Scientist: The target is a barstar (barnase inhibitor) domain-containing protein from Bacillota, possibly just one domain of it.

Target sequence: MEERQIVLDFTGCKYITEVHWRIRDTFHFPGFYGENLDALWDMGCDYIGSWKPETTTAIIIRGVYQLPKDIREYFLDKIMGVFYDIENFYKDFKIKVRFKIKD

Starting antibody Fv: VH: QVQLVESGGGVVQPGGSLRLSCAASGFTFSNYSNHWVRQVPGKGLEWVAIITAYEDNTYYADSVQGRFTISRDNSKKTLFLRMNSLRAEDTAVYYCAKGERRGRGFDYWGQGTLVTVSS VL: DIQMTQSPSTLSASVGDRVTITCRASQGIYDYLAWYQQKPGKAPKLLIYKAFNLESGVPSRFSGSGSGTEFTLTITSLQPEDFATYYCQQYDYPSTFGQGTKVEIK

This is the structural model for those sequences.
């Protein structure tokens, strides 16, 4: 089983829309991505579910501490909440994902 | 064993009100969108309303906008539909349905509860 | 509202037949379309989500295709349990269903 890393970097983001754009671009979401938590869940699960069976991936998240305070708090509470829900959803599948903040 | 069970259907006069409930089990209720869909006996399906998983946004079919209210109590794993100003055309079997996690669509449905609007 | 038009409304077929049902959207919906099967007295059952993805437990004789405005559900070898009514659904909001296609025994 191979482990790979995908880097999700928010350095330089000043607005929540830019955070969503970094996620969209990193995960290759379609251009109609709705930029909300429901869309993040739907398209995040679709993206991860498209991986090869028996894939293990660490999504390394950087630049969170450098986000403006209100955006950082929203990210840690709400966006990371969705990411952890995705991680838990896939615990019983052959595809495994972990989200790790490394600031 | 996802399970959805509707209740609260019955006979009501035009202009009346009714509240439907849907008891959910077998899944993490707050993590999914929930929907109401209705069907006039012998006719097709009509989507009625949604409450979204993470943002709790609500949207309604034009035919019920302003008269119906979808809500839920995540601690009790219960979905509600409050129906006001009922009309004869609201007569239908009402289903609750769960949104699919890996894409769109409704992967689990209840068995439905009949609402009859009649004088 | 996005209108969903199914054709045909009723289809007579024999066991073993190839059956094709078409669903047309009044405007583009990308691949955000689902197909359901419903038998009398039962709730609908999800067959296909996102235009062509089979729901878990659905037999491989079912397939979906299309994008944009025109979509097709195909049953490659009709079985006795497949005589039912089929609905397409677009799931932008407000969501809409097609009027249904009843598949009957010839």
């Amino acid at each position: 089983m191979e482990e790979r890393q995908i880097v999700l970097d928010f350095t330089g983001c000043k607005y929540i829309t830019e955070v969503h754009w970094r996620i969209r671009d990193t995960f290759h979401f379609p251009g109609f991505y709705g930029e909300n938590l429901d869309a993040l869940w739907d398209m995040g699960c679709d993206y991860i579910g498209s991986w090869k069976p028996e894939t293990t991936t660490a999504i390394i998240i950087r630049g969170v501490y450098q986000l403006p305070k209100d955006i950082r708090e929203y990210f840690l509470d709400k966006i990371m909440g969705v990411f952890y829900d995705i991680e838990n959803f896939y615990k019983d599948f052959k595809i495994k994902v972990r989200f790790k903040i490394k600031d | 064993q996802v399970q959805l069970v509707e209740s609260g259907g019955g006979v009501v006069q035009p202009g009346g009100s009714l509240r439907l409930s849907c008891a959910a089990s077998g899944f993490t209720f707050s993590n999914y969108s929930n929907h109401w869909v209705r069907q006039v006996p012998g006719k097709g399906l009509e989507w009625v309303a949604i409450i979204t998983a993470y943002e709790d946004n609500t949207y309604y079919a034009d035919s019920v906008q302003g008269r119906f209210t979808i809500s839920r109590d995540n601690s009790k794993k219960t979905l509600f539909l409050r129906m006001n100003s009922l009309r004869a055309e609201d007569t239908a079997v009402y289903y609750c349905a769960k949104g699919e996690r890996r894409g769109r669509g409704f992967d689990y449905w209840g068995q439905g509860t009949l609402v009859t609007v009649s004088s | 509202d996005i209108q969903m038009t199914q054709s045909p409304s009723t289809l007579s077929a024999s066991v073993g037949d190839r059956v094709t049902i078409t669903c047309r959207a009044s405007q583009g919906i990308y691949d955000y379309l689902a197909w359901y099967q419903q038998k009398p007295g039962k709730a609908p059952k999800l067959l296909i989500y996102k235009a062509f993805n089979l729901e878990s437990g659905v037999p491989s004789r079912f397939s979906g295709s299309g994008s944009g405005t025109e979509f097709t559900l195909t049953i490659t070898s009709l079985q006795p349990e497949d005589f039912a009514t089929y609905y397409c659904q677009q799931y932008d909001y407000p969501s809409t269903f097609g009027q249904g296609t009843k598949v009957e025994i010839k």

What is the site like?

Colleague: It is mostly helical, with aspartates among aromatic and other nonpolar side chains. All structures and outcomes here are computed predictions, plausible but untested by experiment. H: and L: mark the antibody's heavy and light chains, target residues have no prefix, and numbering is sequential along each chain.

Scientist: Call the best design so far the parent. In CDR-H2, H:Thr52 hydrogen-bonds to Asp38. What does H:Thr52Asn do?

Colleague: Predicted affinity decreases sharply. The mutant has no reliable pose, so its contacts are unknown. Asparagine can hydrogen-bond too, but its amide may not fit where threonine's compact hydroxyl does.

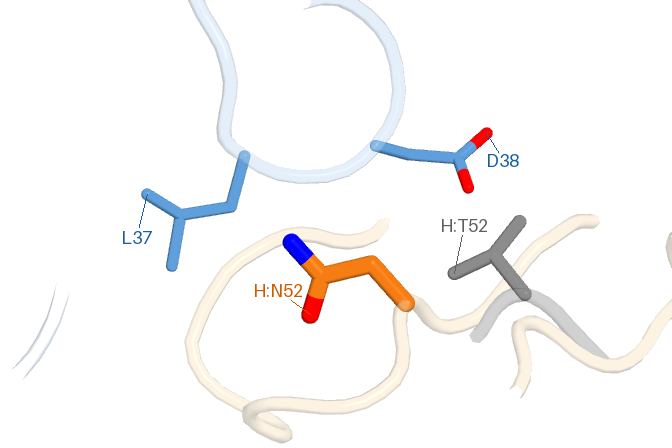
H:Thr52Asn beside Leu37 and Asp38, with the old side chain gray, the new one orange and target residues blue. These views use one predicted model apiece and draw its polar contacts as dashes; only those that persist from model to model count as bonds in the text.

Scientist: H:Tyr54 lies against Leu37, Asp38, Trp41 and Val82, and hydrogen-bonds to Asp85 and, through its backbone, to Asp38. What about H:Tyr54Ser?

Colleague: Predicted binding is reduced, and the antibody's placement becomes uncertain. Serine keeps a hydroxyl but is probably too short to cover that nonpolar patch or reach Asp85.

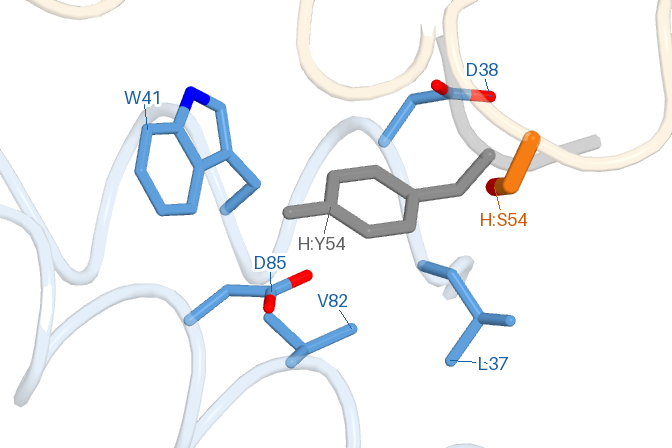
H:Tyr54Ser overlaid on the parent's pose, with Leu37, Asp38, Trp41, Val82 and Asp85.

Scientist: H:Glu100 in CDR-H3 has no consistent contact with the target. How does H:Glu100Thr fare?

Colleague: Predicted binding is essentially unchanged, so the parent stays. Threonine finds no partner either, which suggests the charge matters little in this setting.

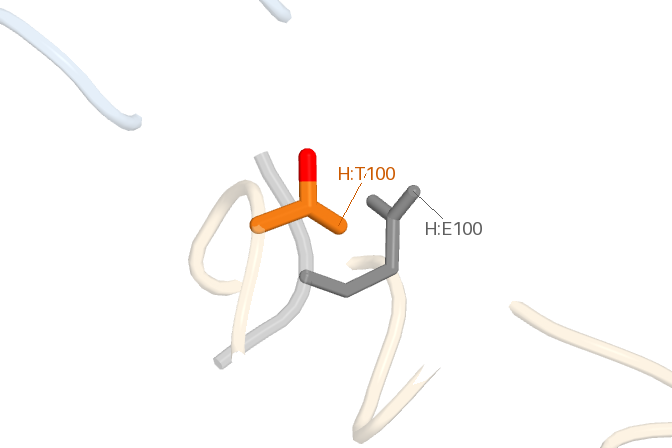
H:Glu100Thr, with no target residue near enough to draw.

Scientist: In CDR-L2, L:Lys50 forms a salt bridge with Asp46. What happens with L:Lys50Ile?

Colleague: That swap decreases predicted affinity. No dependable pose emerges, but isoleucine cannot pair with a carboxylate, so losing the salt bridge is the likely cost.

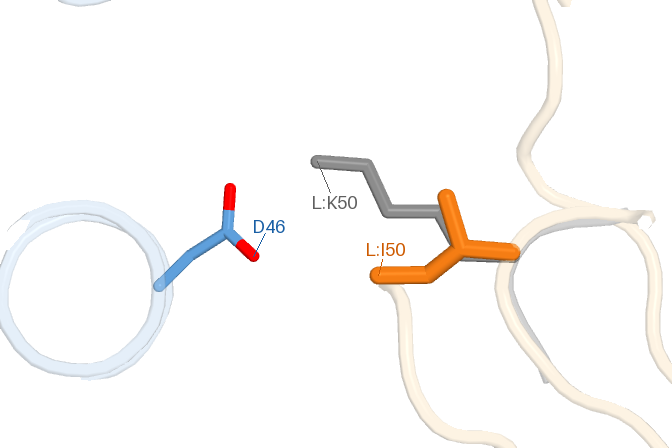
L:Lys50Ile overlaid on the parent's pose, with Asp46.

Scientist: And L:Tyr30Asp, in CDR-L1, where the tyrosine rests against Phe32?

Colleague: Predicted binding is reduced, with the pose left unresolved. Aspartate probably substitutes poorly for an aromatic contact, and it brings negative charge toward an acidic site.

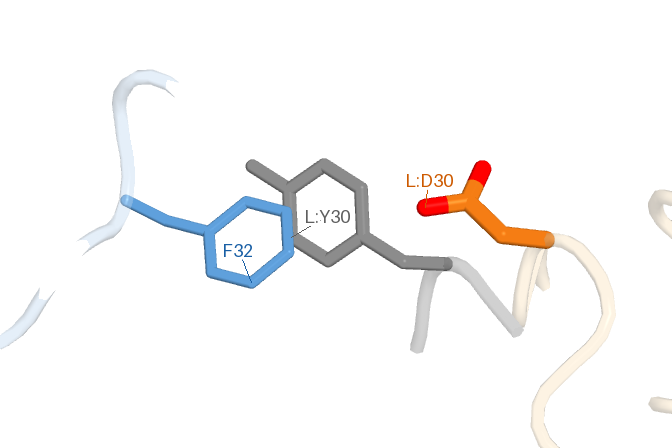
L:Tyr30Asp beside Phe32.

Scientist: H:Ser30 in CDR-H1 makes no lasting contact. What comes of H:Ser30Arg?

Colleague: Predicted affinity increases, and this mutant becomes the parent. The long, positive arginine reaches Asp85 for a salt bridge, a plausible source of the gain. Other contacts shift too. H:Asn31 now leans on Trp41, bonds to it through its own backbone, and hydrogen-bonds to Asp85. H:Glu55 no longer holds its charge close to Asp38, and L:Tyr30 leaves Phe32.

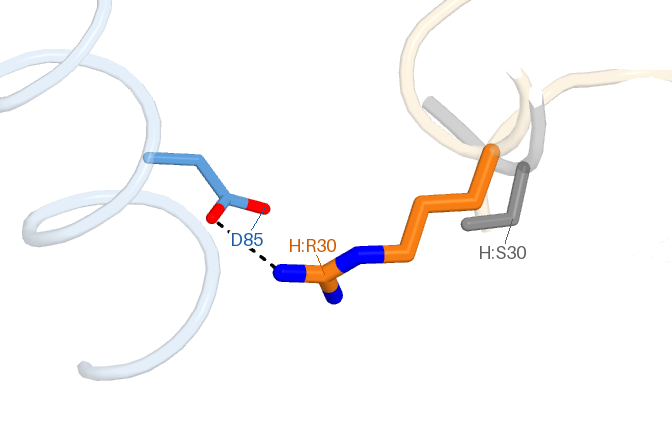
H:Ser30Arg beside Asp85.

Scientist: Consider H:Tyr54Phe + H:Arg102Tyr + L:Tyr32Arg. H:Tyr54 has its original contacts, the backbone of H:Arg102 in CDR-H3 bonds to Asp42, and L:Tyr32 in CDR-L1 just grazes Phe32.

Colleague: Predicted binding is greatly reduced, and the mutant cannot be placed with confidence. Phenylalanine lacks the hydroxyl for Asp85, and CDR-H3 loses a positive charge near acidic residues. Either might hurt, but none of the three swaps can be singled out.

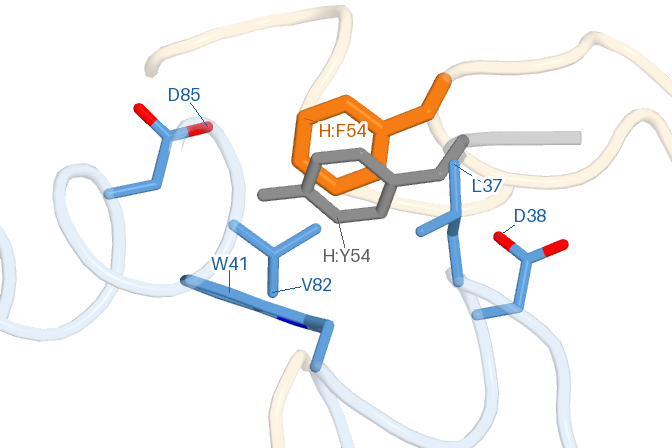
H:Tyr54Phe overlaid on the parent's pose, with Leu37, Asp38, Trp41, Val82 and Asp85.

Scientist: H:Glu55 in CDR-H2 sits against Asn36, Leu37 and Asp38. It hydrogen-bonds to Leu37's backbone, and its own backbone bonds to Asp38. What does H:Glu55Arg give?

Colleague: A large decrease in predicted affinity, with no trustworthy pose. Glutamate probably accepts a hydrogen bond from a backbone NH at the start of the target's helix, which arginine's side chain cannot do. Local geometry seems to outweigh the site's overall charge.

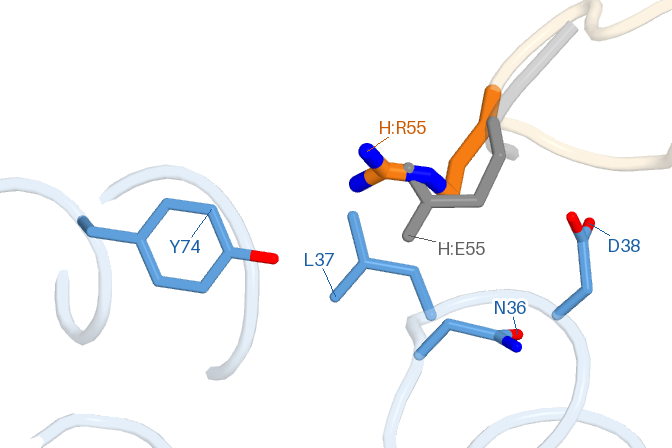
H:Glu55Arg overlaid on the parent's pose, with Asn36, Leu37, Asp38 and Tyr74.

Scientist: How about H:Ala53Ser + H:Tyr54Trp + H:Arg101His? The backbone of H:Ala53 bonds to Asp38, and H:Tyr54 covers its usual patch. In CDR-H3, H:Arg101 touches Asp42 and Cys45 and forms a salt bridge with Asp46.

Colleague: Predicted affinity stays about level, and the parent is retained. H:Ser53 and H:Trp54 keep the backbone bonds to Asp38. The tryptophan covers the same patch plus Gly81 and Asp85, without hydrogen-bonding to Asp85, while H:His101 meets Trp41 and Cys45. H:Thr52 settles against Asp38, and H:Glu100 gains contacts with Trp41 and Phe89. However, the salt bridges to Asp46 and from H:Arg30 to Asp85 disappear, so added packing may offset lost polar bonds.

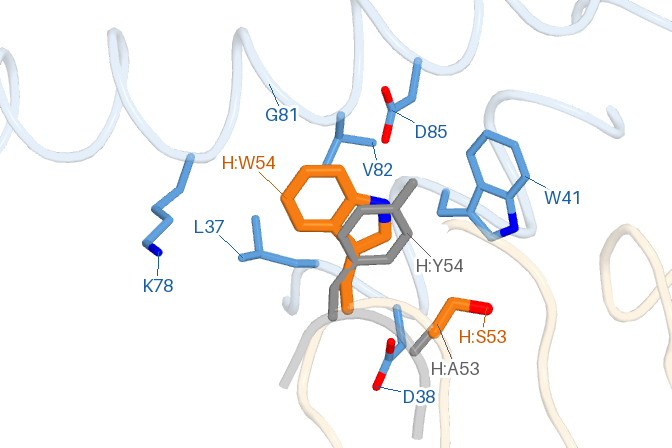
H:Ala53Ser + H:Tyr54Trp with Leu37, Asp38, Trp41, Lys78, Gly81, Val82 and Asp85.

Scientist: H:Ser33 in CDR-H1 has no regular partner on the target. What about H:Ser33Tyr?

Colleague: Predicted binding is improved, and the swap is carried forward. Tyrosine lies against Asp38 and hydrogen-bonds to that residue's backbone and to Asp42, apparently spanning a gap that serine cannot. H:Glu100 also gains contact with Phe89 and a bond from its backbone to Trp41.

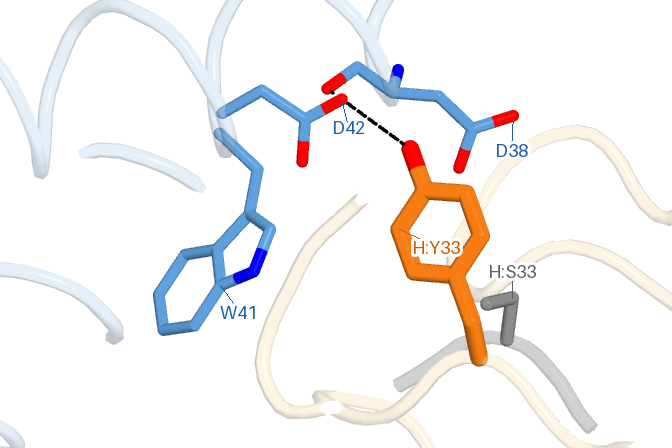
H:Ser33Tyr with Asp38, Trp41 and Asp42.

Scientist: Take H:Asn31Leu + H:Glu100Leu + H:Arg101Lys. In this parent H:Asn31 only brushes Asp85, H:Glu100 has those Trp41 and Phe89 contacts, and H:Arg101 touches Asp42 and Cys45 while pairing with Asp46.

Colleague: Together they increase predicted affinity, and all three enter the parent. Both leucines press against Trp41. H:Leu31 also contacts Asp85 and bonds to Trp41 through its backbone, whereas H:Lys101 only skims Asp42. Nonpolar cover for the tryptophan may explain the gain, though no swap is tested alone.

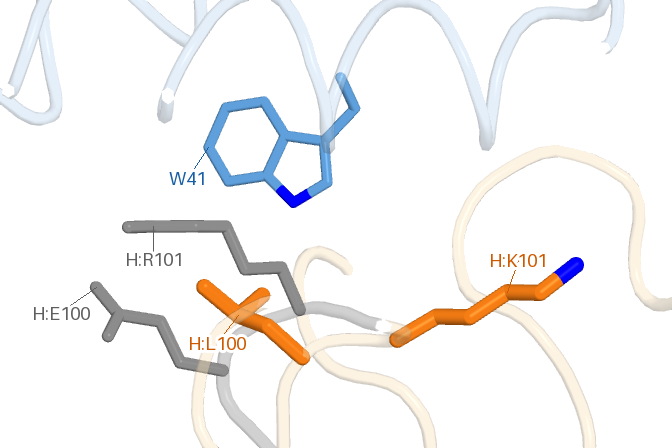
H:Glu100Leu + H:Arg101Lys with Trp41, the earlier binder overlaid on the mutant's pose.

Scientist: H:Asp56 in CDR-H2 has no stable contact. Does H:Asp56Leu matter?

Colleague: Predicted binding is about the same, and the swap is not kept. Leucine makes only glancing contact with Asp38, while H:Leu100 loses its packing against Trp41. The position seems peripheral.

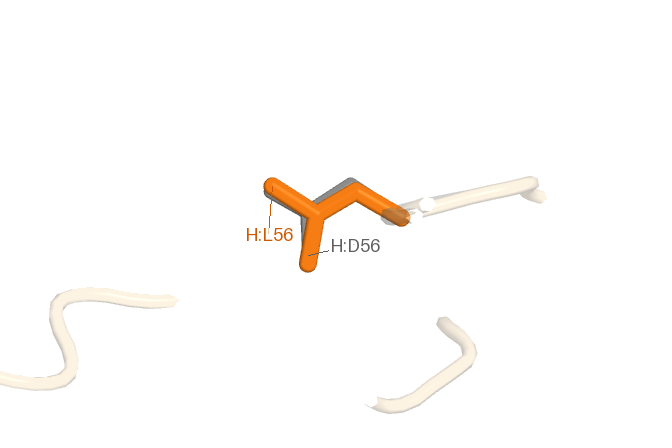
H:Asp56Leu, with no target residue within drawing range.

Scientist: H:Tyr54 now touches Leu37, Trp41 and Val82, and keeps its bonds to Asp38 and Asp85. What does H:Tyr54Asp do?

Colleague: Predicted affinity decreases steeply, and no clear pose remains. Like serine, aspartate removes the ring, but it would also put a negative charge by a nonpolar patch flanked by Asp38 and Asp85, probably an added penalty.

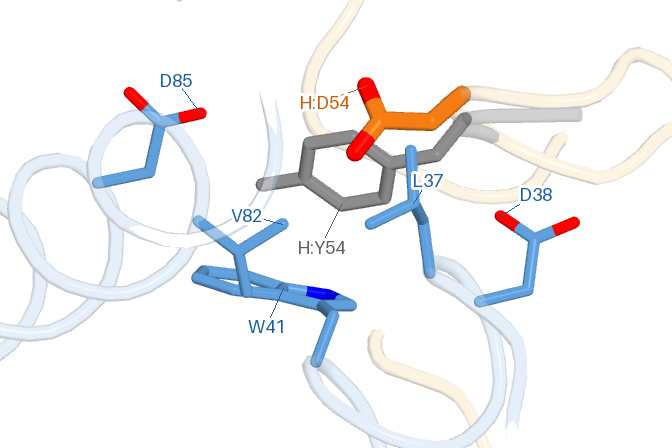
H:Tyr54Asp with Leu37, Asp38, Trp41, Val82 and Asp85.

Scientist: And H:Tyr54Leu, replacing that same tyrosine?

Colleague: Predicted binding is reduced. Leucine still contacts Leu37, Trp41 and Val82 and keeps the backbone bond to Asp38, but the hydrogen bond to Asp85 is gone. A smaller nonpolar side chain seems to do only part of tyrosine's job.

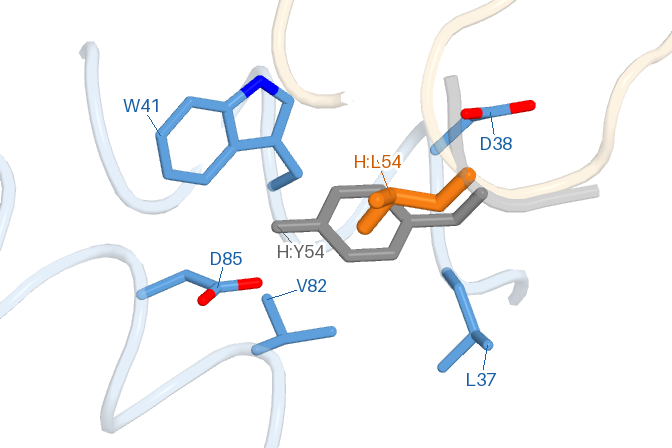
H:Tyr54Leu with Leu37, Asp38, Trp41, Val82 and Asp85.

Scientist: H:Arg30 has its salt bridge with Asp85. How does H:Arg30Asn compare?

Colleague: It decreases predicted affinity. The shorter, neutral asparagine makes no persistent contact, and the charge of H:Glu55 again sits near Asp38. This supports the idea that arginine's reach and charge are useful here.

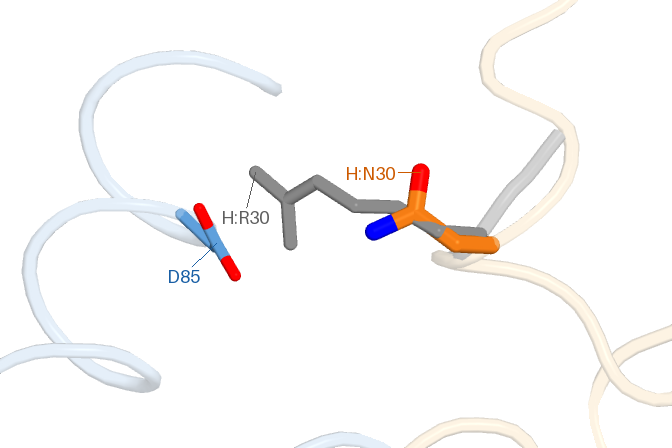
H:Arg30Asn beside Asp85.

Scientist: In CDR-H2, H:Ala53 bonds to Asp38 through its backbone. What follows from H:Ala53Pro?

Colleague: Predicted binding is improved, making this the new parent. Proline has no backbone NH to donate, and it nestles against Asp38 instead. H:Tyr33 gives up its bond to Asp38's backbone, but packs against Asp42 and regains a hydrogen bond to it that had lapsed. Proline may also stiffen the loop in a suitable shape, although contacts alone cannot show that.

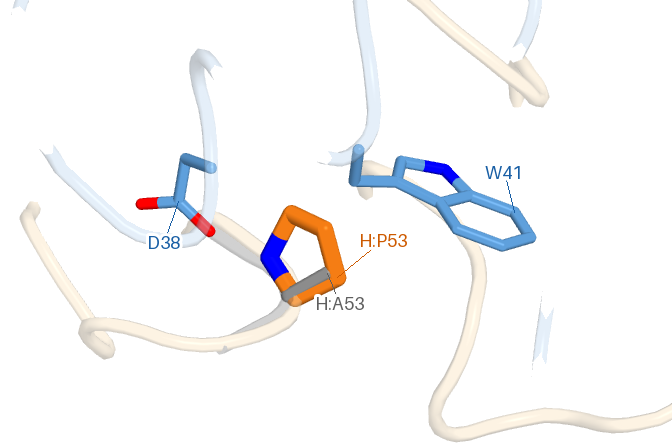
H:Ala53Pro with Asp38 and Trp41.

Scientist: L:Tyr30 has no sustained target contact in this parent. What about L:Tyr30Ser?

Colleague: Predicted binding is effectively unchanged, so the parent stands. Serine makes no regular contact either. The earlier loss with aspartate may reflect its charge, or the Phe32 contact that tyrosine has in the starting design.

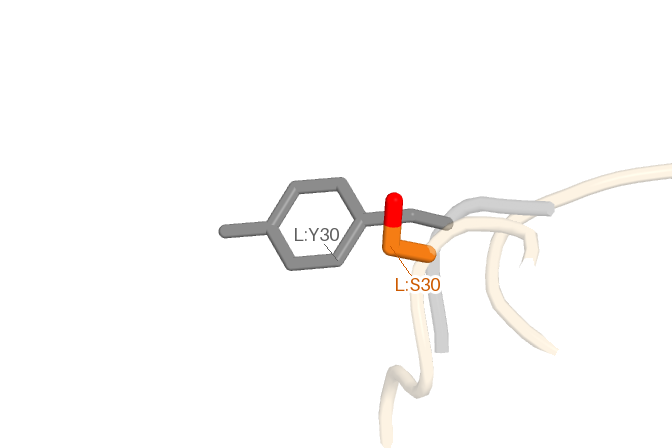
L:Tyr30Ser, with no target residue close enough to show.

Scientist: Which design is best overall?

Colleague: The one carrying H:Ser30Arg + H:Asn31Leu + H:Ser33Tyr + H:Ala53Pro + H:Glu100Leu + H:Arg101Lys. Its predicted binding is greatly improved over the start, with moderate confidence in the modelled interface.

Its sequence: VH: QVQLVESGGGVVQPGGSLRLSCAASGFTFRLYYNHWVRQVPGKGLEWVAIITPYEDNTYYADSVQGRFTISRDNSKKTLFLRMNSLRAEDTAVYYCAKGLKRGRGFDYWGQGTLVTVSS VL: DIQMTQSPSTLSASVGDRVTITCRASQGIYDYLAWYQQKPGKAPKLLIYKAFNLESGVPSRFSGSGSGTEFTLTITSLQPEDFATYYCQQYDYPSTFGQGTKVEIK

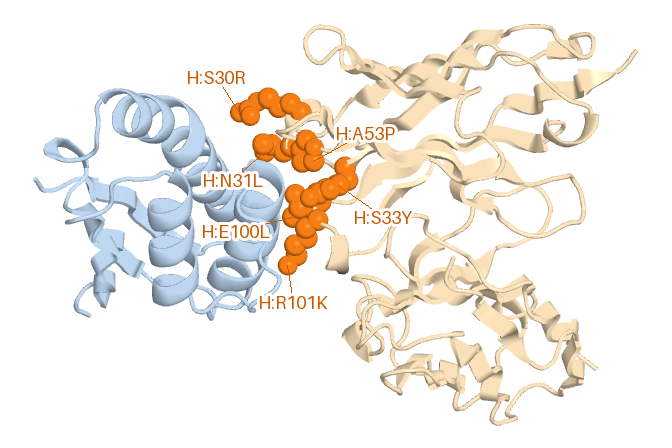
The whole final complex, with the target pale blue, the binder pale orange and side chains that differ from the start as orange spheres.

Scientist: So what does this target want from a binder?

Colleague: The predictions favor heavy-chain loops that cover Trp41 and its nonpolar neighbours while giving the surrounding aspartates polar partners. CDR-H2 holds the region around Asp38 with a small hydroxyl at H:Thr52, a compact ring at H:Pro53 and a hydrogen-bond acceptor for Leu37's backbone at H:Glu55. H:Tyr54 offers both a large aromatic surface and a bond to Asp85; tryptophan is tolerated there, at least alongside other swaps.

Nonpolar H:Leu31 and H:Leu100 flank Trp41, the latter also reaching Phe89, and H:Tyr33 extends a hydroxyl to Asp42. Long, positive H:Arg30 and H:Lys101 pair with Asp85 and Asp46 in the final model, though the lysine and the leucines are supported only as a group.

The predictions argue against small, aliphatic or acidic replacements for H:Tyr54, asparagine in place of H:Thr52 or H:Arg30, and, at least in the starting design, L:Lys50Ile or L:Tyr30Asp. Positive charge is favored where it can reach an aspartate, but not in place of H:Glu55 and its bond to the target's backbone.